Biochemist: The target is an NTF2-related export protein from Neoptera.

Target sequence: MIGKEQLKDKIRDACNTAEEFTKLYYESMDRSRHQLSRHYMDTALLVWNGTGSVGKDQIQKFLEALPTSQHTVNSLDAQPVMEEAVSGQFTLLIQAAGSVHFGSGETKPFQQTFLITAQVLAQGIKWKIVSDCYRLQEPIES

Starting minibinder: MEEYEVTAVYFEDGEPHARLVYIDEEQAERLLEEARERPLYPLLRSRSLDMFFPVIKLDGRYYIIQVQRRR

Computed backbone of the complex, before any changes:
């Protein structure tokens, strides 16, 4: 059982990790999209506005086909997932929200939810996306 | 008929597995009923910083799920 003080440390670390991860992610998405698949596990799932892509190669192909984008992140929330649910791996649920435009299009609100897990490699720890859900936000009422 | 998309992630032997399924209204209601009937890890539900994402346990396995209406 994780104690209260350990949980506070994990939440603080989760917020710092989420800030670093999303900064690199959106820089890649907006400015270096050919390198975007590096953030995804080989077996990752992307659901982009309801369209599913399975595996980093399909994900890369789908995302490269989108027009050039510019994301502005206005809010970022992160929480660790309980150890029992993730076989003891460090796993974070991240929600990013803000605005985006594609190509010469209008700026629209977006929300993106990442589930990322830590891979321990010879060079250090790498955070990889397990699941990625992206949605352009539309007004609910008229 | 299938109005909802569900992303489910589970870990097996230290490896994550992510699945996308489409479900109808009746299936979505049953899933939410199952989620209410099982304990969620309460430390992930802080209202002041609250970003809530259900972790449910079904048949001895934990699932991290997200349910969204299809467009």

Structural biologist: All structures and binding outcomes here come from computed models of the complex, not from measurements.

Biochemist: The first trial puts leucine in place of the binder's Arg19 and proline in place of Leu20. Arg19 grazes target Leu45, while Leu20 rests on target Leu45 and Val47. What happens?

Structural biologist: Predicted binding is sharply reduced, and no reliable binding arrangement emerges. Proline lacks a backbone NH and may disrupt the binder's second strand.

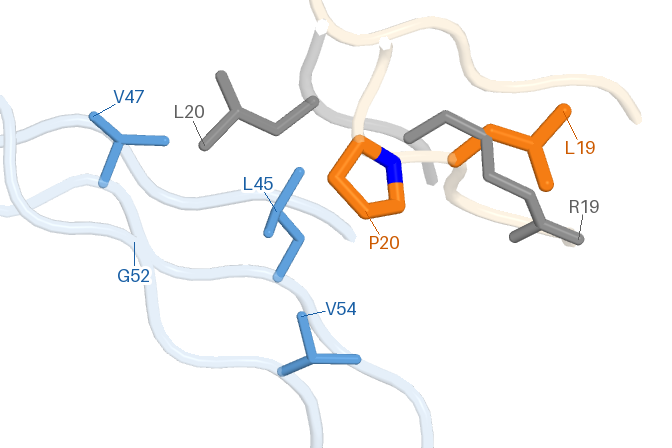
Leu19 and Pro20 near target Leu45 and Val47, with old side chains gray, new ones orange and target residues blue. Only one of the repeated predictions is pictured each time, with dashes for its possible hydrogen bonds; the text goes by what most predictions agree on, which may be fewer bonds.

Biochemist: What about asparagine in place of Tyr41, a loop residue against target Met82, and phenylalanine in place of Tyr62, against target Glu84 and Ala85?

Structural biologist: The pair is predicted to be beneficial and becomes the current lead. Asn41 only brushes target Pro80, while Phe62 adds Met82 to its partners and binder Gln66 reaches target Thr113. A ring without a hydroxyl may suit the greasy methionine, though either mutation could be responsible.

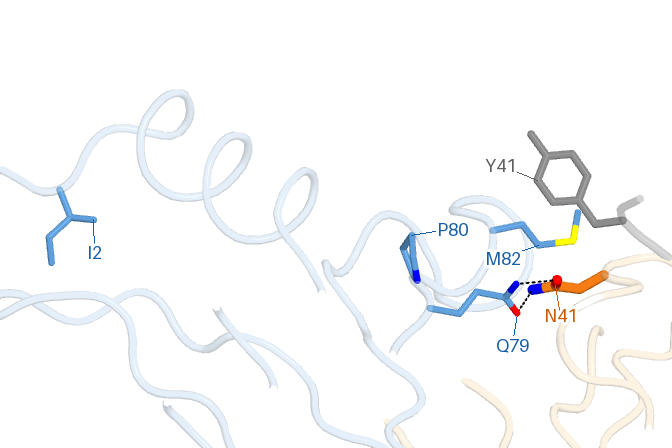
Asn41 near target Pro80 and Met82.

Biochemist: Next come tyrosine in place of Phe11, threonine in place of Leu20 and isoleucine in place of Leu44. Phe11 touches target Val86 and Gln89, and Leu44 touches target Gln79 and Leu93.

Structural biologist: These are predicted to be very damaging, leaving the binder's placement uncertain. Threonine may cover the hydrophobic Leu45 and Val47 poorly.

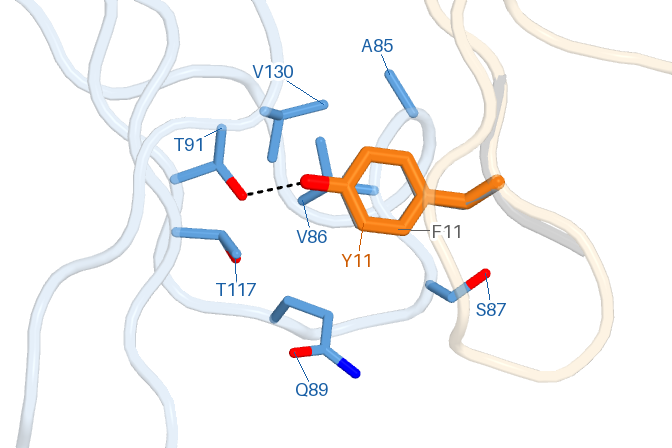
Tyr11 near target Val86 and Gln89.

Biochemist: And tyrosine in place of Ala18 with glutamine in place of Leu20, both currently against target Leu45?

Structural biologist: They are expected to hurt badly, again with no dependable model of the complex. Tyrosine may crowd the patch, and glutamine brings polarity to a nonpolar surface.

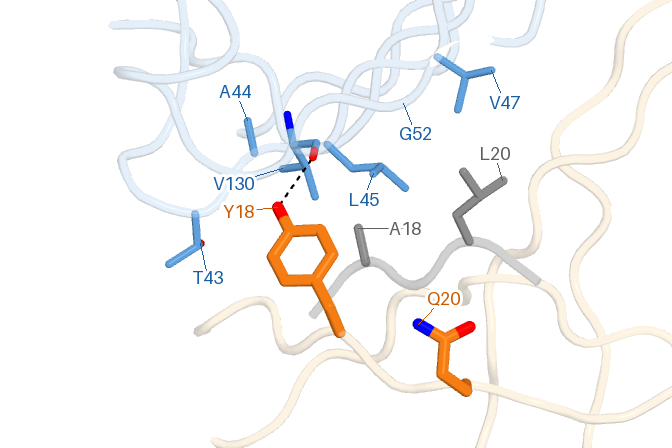
Tyr18 and Gln20 near target Leu45 and Val47.

Biochemist: Consider lysine in place of Arg19 and glutamate in place of Tyr22. The originals just skim target Leu45 and Gly50, respectively.

Structural biologist: Predicted binding falls steeply, and the binder finds no convincing position. Such faint contacts don't explain that; these residues may support the binder's own fold.

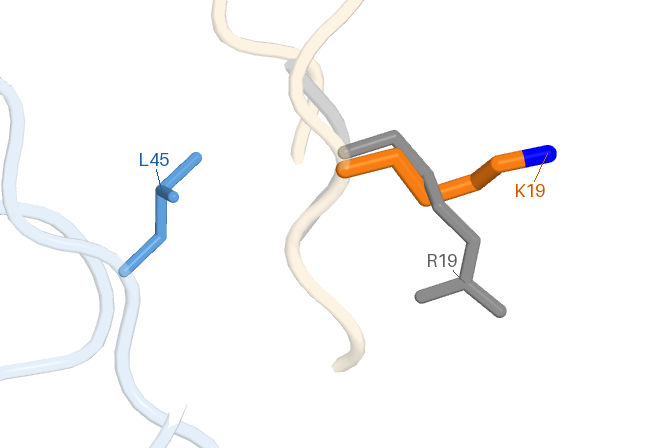
Lys19 beside target Leu45.

Biochemist: How about methionine in place of Leu20, tyrosine in place of Leu40 and methionine in place of Phe62? Leu40 grazes target Met82, which Phe62 also touches.

Structural biologist: The set is predicted to weaken binding, so the current lead stays. Positions 40 and 62 keep their partners, but Met20 holds only target Val47. Leucine's branched shape may bridge to Leu45 better.

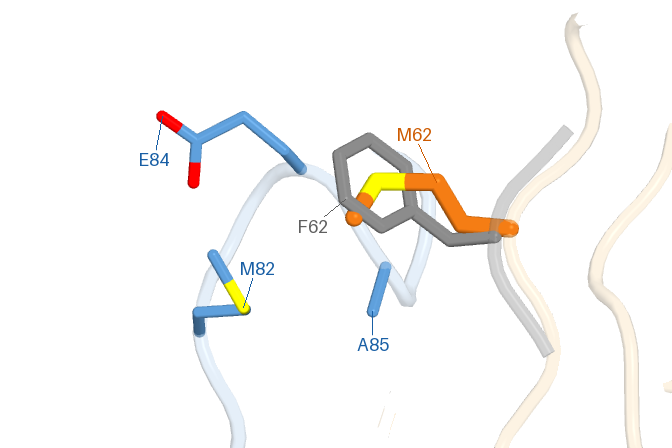
Met62 near target Met82, Glu84 and Ala85.

Biochemist: Now take arginine in place of Glu15, threonine in place of Phe53 and glutamate in place of Gln66. On the target, Glu15 skims Met41, Phe53 covers Leu93, Gln95 and Thr113, and Gln66 meets Thr113 and Cys133.

Structural biologist: The combination is predicted to be neutral and isn't kept. Arg15 has no lasting partner and Thr53 merely brushes Leu93, but Glu66 hydrogen-bonds to Thr113, perhaps offsetting the lost packing.

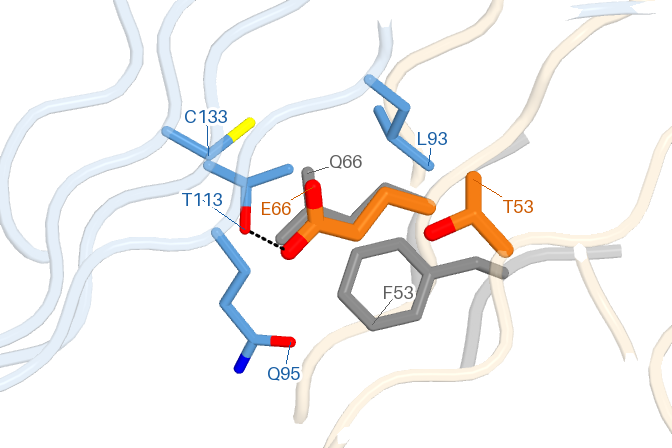
Glu66 and Thr53 near target Leu93, Thr113 and Cys133.

Biochemist: What of phenylalanine in place of both Leu44 and Gln66, plus arginine in place of Gln68? Leu44 and Gln66 both flank the target's sheet, and Gln68 lightly touches target Cys133 and Arg135.

Structural biologist: Predicted binding is greatly reduced. Phe44 keeps target Gln79 and Leu93, and Phe66 lies on Leu93, Thr113 and Leu115. Arg68 presses close to target Arg135, so charge repulsion may contribute.

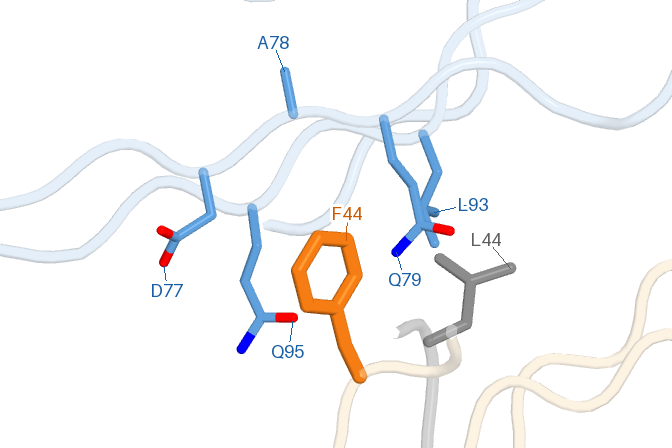
Phe44 near target Gln79 and Leu93.

Biochemist: Another trial has leucine in place of Arg19, asparagine in place of Tyr22 and methionine in place of Phe53, altering the faint contacts with target Leu45 and Gly50 and the packing around Leu93.

Structural biologist: It is predicted to be strongly deleterious. Asn22 loses contact, Met53 lets go of target Gln95, and binder Leu20 slides from target Val47 to Gly52. Since the neutral trial also lacked Phe53, a disturbed second strand seems likelier to blame.

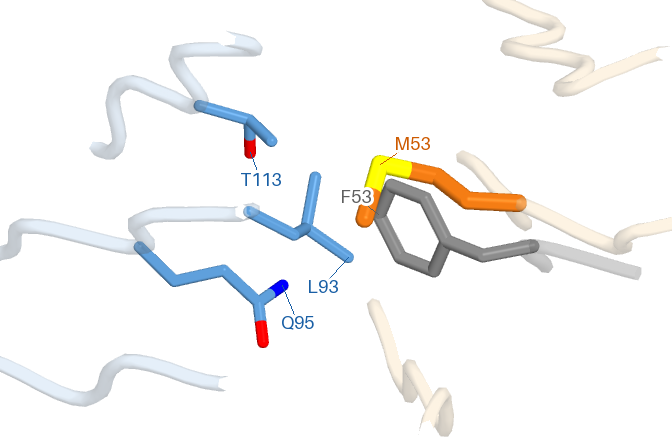
Met53 near target Leu93, Gln95 and Thr113.

Biochemist: Suppose we have aspartate in place of Phe11, valine in place of Leu40 and glutamine in place of Arg69. Phe11 lies on target Val86, Leu40 skims Met82, and Arg69's backbone hydrogen-bonds to target Arg135.

Structural biologist: That is expected to hurt severely, and no trustworthy arrangement appears. A small charged group probably substitutes poorly for a ring against valine.

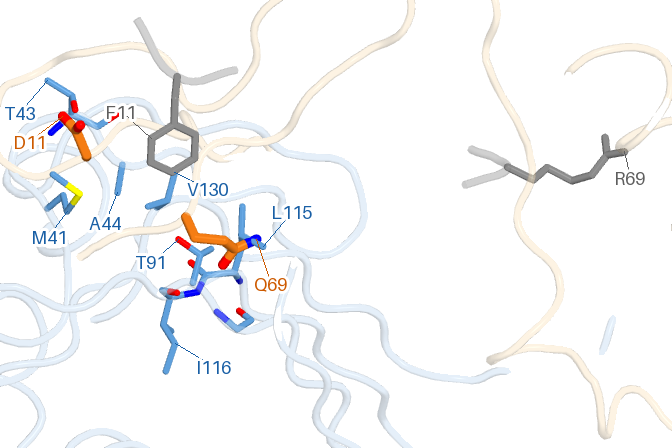
Asp11 and Gln69, laid onto the earlier design's pose, with target residues including Leu115 and Val130.

Biochemist: And alanine in place of Leu40, at the edge of target Met82, with arginine in place of Phe53, over target Leu93?

Structural biologist: Predicted binding is reduced. Ala40 still grazes Met82, but Arg53 makes no steady contact. This time no new hydrogen bond appears that might compensate for the missing ring.

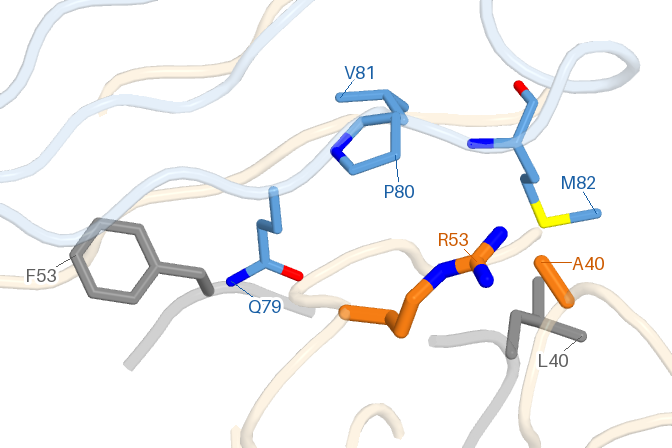
Arg53 and Ala40, with the old binder laid onto the new pose, and target Gln79 through Met82.

Biochemist: What follows from lysine in place of Arg19 and proline in place of Tyr22, those light contacts with target Leu45 and Gly50?

Structural biologist: They are predicted to weaken binding greatly. Lys19 still skims Leu45, but Pro22 loses contact, binder Phe53 leaves target Gln95, and binder Gln66 leaves Thr113. These distant losses suggest a shift in fold or seating.

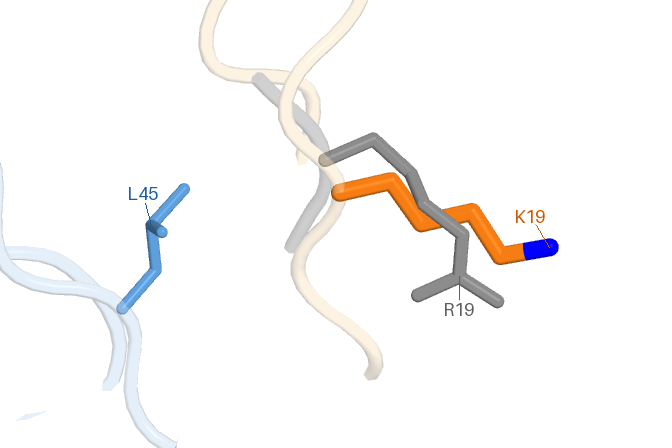
Lys19 next to target Leu45.

Biochemist: Then there's alanine in place of Pro16, which sits on target Met41 and Val130, and histidine in place of Gln68, near target Cys133 and Arg135.

Structural biologist: The pair is predicted to be highly damaging. His68 packs more closely, but Ala16 loses Met41, and binder Gly14 loses its backbone hydrogen bond to target Gln89. Proline's rigidity may position that neighbouring turn.

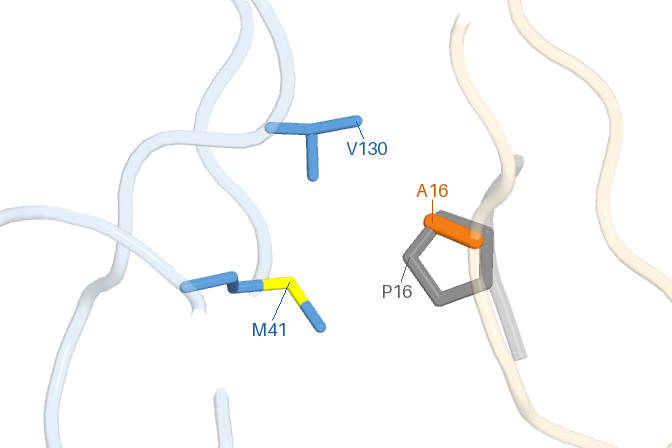
Ala16 near target Met41 and Val130.

Biochemist: How does tyrosine fare in place of both Leu20, on target Leu45 and Val47, and Leu44, on target Gln79 and Leu93?

Structural biologist: Predicted binding is much reduced. Tyr20 retains only Leu45, and Tyr44 has no stable partner. The rings may be too bulky to sit as the leucines do.

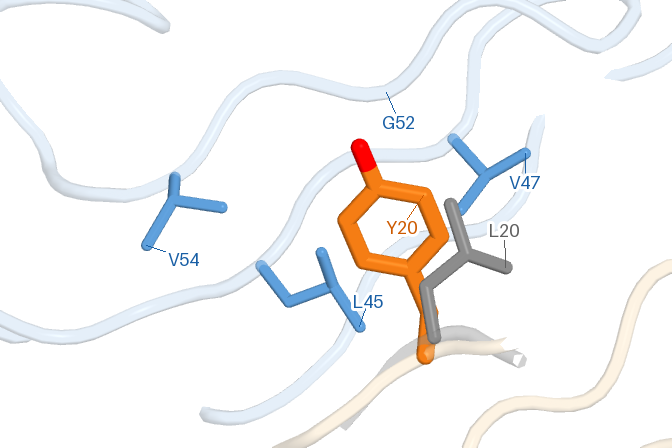
Tyr20 near target Leu45 and Val47.

Biochemist: What about isoleucine in place of Tyr22, beside target Gly50, and asparagine in place of Gln68, beside target Cys133 and Arg135?

Structural biologist: These are expected to hurt. Ile22 loses contact, Asn68 rests on Arg135, and binder Leu44 gains target Leu7 and Ile11. The contacts offer no clear explanation.

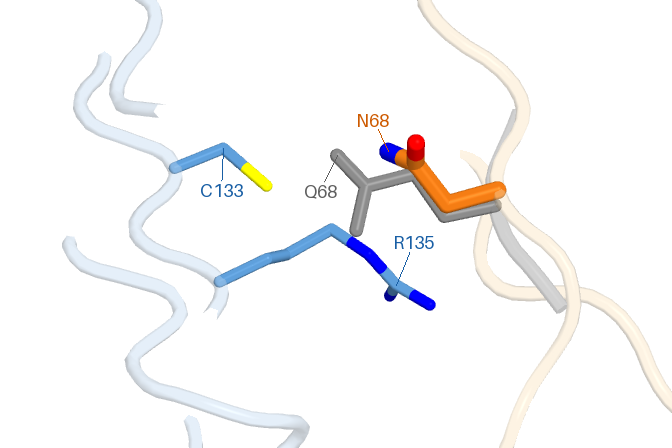
Asn68 near target Cys133 and Arg135.

Biochemist: Two loop mutations come next: glutamate in place of Arg47, which has no steady target partner, and asparagine in place of Met51, which lies on target Gln111.

Structural biologist: Predicted binding is improved, and both join the current lead. Glu47 stays clear of the target, while Asn51 brushes its Gln95 and Gln111. A small amide may suit these polar neighbours, but the contacts don't account for the gain.

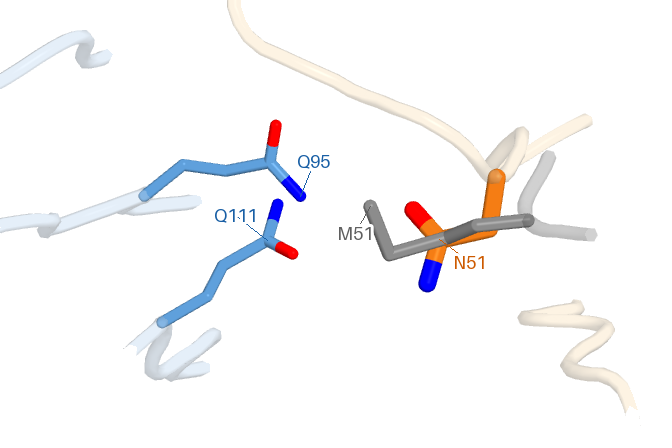
Asn51 near target Gln95 and Gln111.

Biochemist: Now tryptophan in place of Phe11, glycine in place of Leu43 and leucine in place of Ile65. Phe11 touches target Val86 and Gln89, Leu43 touches target Gln79 and bonds to it through its backbone, and Ile65 has no lasting target contact.

Structural biologist: The set is predicted to be advantageous and is carried forward. Trp11 extends to target Ser87 and Thr117 and hydrogen-bonds to Gln89. Gly43 only skims Gln79, and Leu65 stays clear. Binder Asn41 gains a hydrogen bond to target Met82's backbone and Ile64 reaches Ala85, although Thr7 leaves Cys133. The broad indole with its NH donor plausibly helps, as might a more flexible loop.

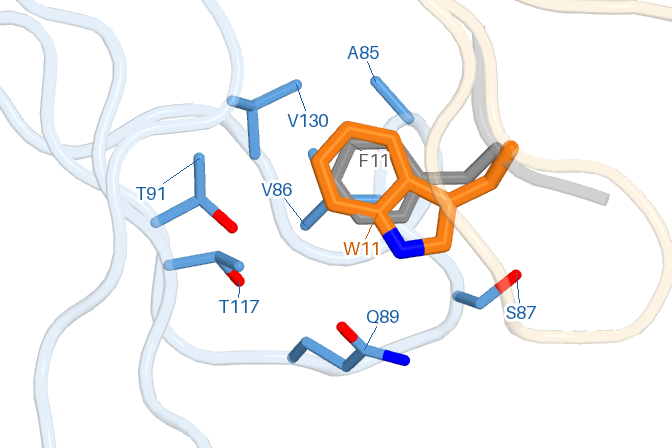
Trp11 among target Val86, Ser87, Gln89 and Thr117.

Biochemist: And glycine in place of Asn41, with tyrosine in place of Phe62? Asn41 bonds to the backbone of target Pro80 and Met82, and Phe62 covers Met82, Glu84 and Ala85.

Structural biologist: That is predicted to be deleterious. Tyr62 keeps those partners, but Gly41 just grazes target Gln79, and binder Leu44 loses target Leu93. The missing hydrogen bonds are a likely cause.

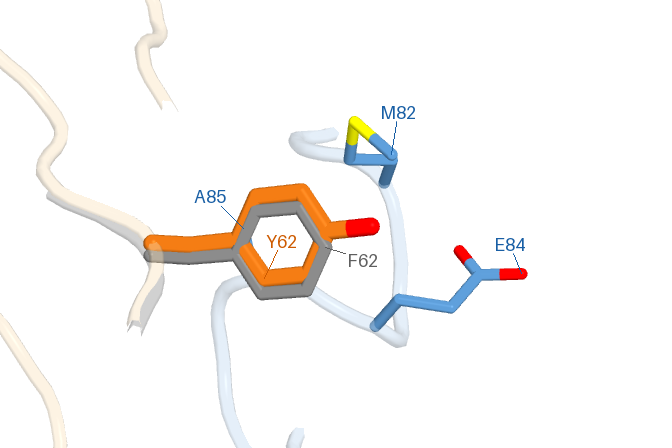
Tyr62 near target Met82, Glu84 and Ala85.

Biochemist: Which design is best overall?

Structural biologist: The one carrying Trp11, Asn41, Gly43, Glu47, Asn51, Phe62 and Leu65. Its modelled interface is confident, and its predicted binding is far better than the starting design's.

Final sequence: MEEYEVTAVYWEDGEPHARLVYIDEEQAERLLEEARERPLNPGLRSESLDNFFPVIKLDGRFYILQVQRRR

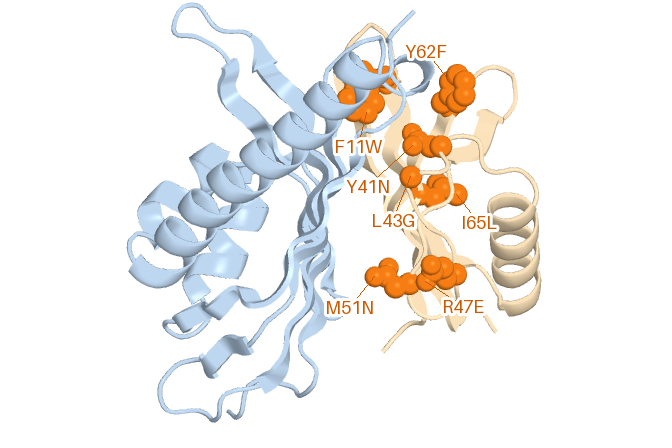
The final complex, with the target pale blue, the binder pale orange and side chains differing from the start as orange spheres.

Biochemist: So what does this target want from a binder?

Structural biologist: The predictions favor closely fitted hydrophobic side chains: Val9 on target Leu115 and Val130, Pro16 on Met41 and Val130, Ala18 on Leu45, and Leu20 across Leu45 and Val47. Binder Leu44 and Phe53 cover target Leu93, though Phe53 can be replaced in some settings.

Along the target's stretch from Pro80 to Gln89, they favor a large aromatic donor at binder position 11, an amide at 41 and nonpolar packing at 62 and 64. Polar contacts complete the interface, with binder Glu5 forming a salt bridge to target Arg135, Gln66 bonding to Thr113, and the backbones of Gly14 and Arg69 bonding to Gln89 and Arg135.

They disfavor replacing Leu20, disturbing Pro16, Arg19 or Tyr22, putting rings at 44, and adding positive charge near target Arg135. Since every trial combines mutations, each single-position preference remains an inference.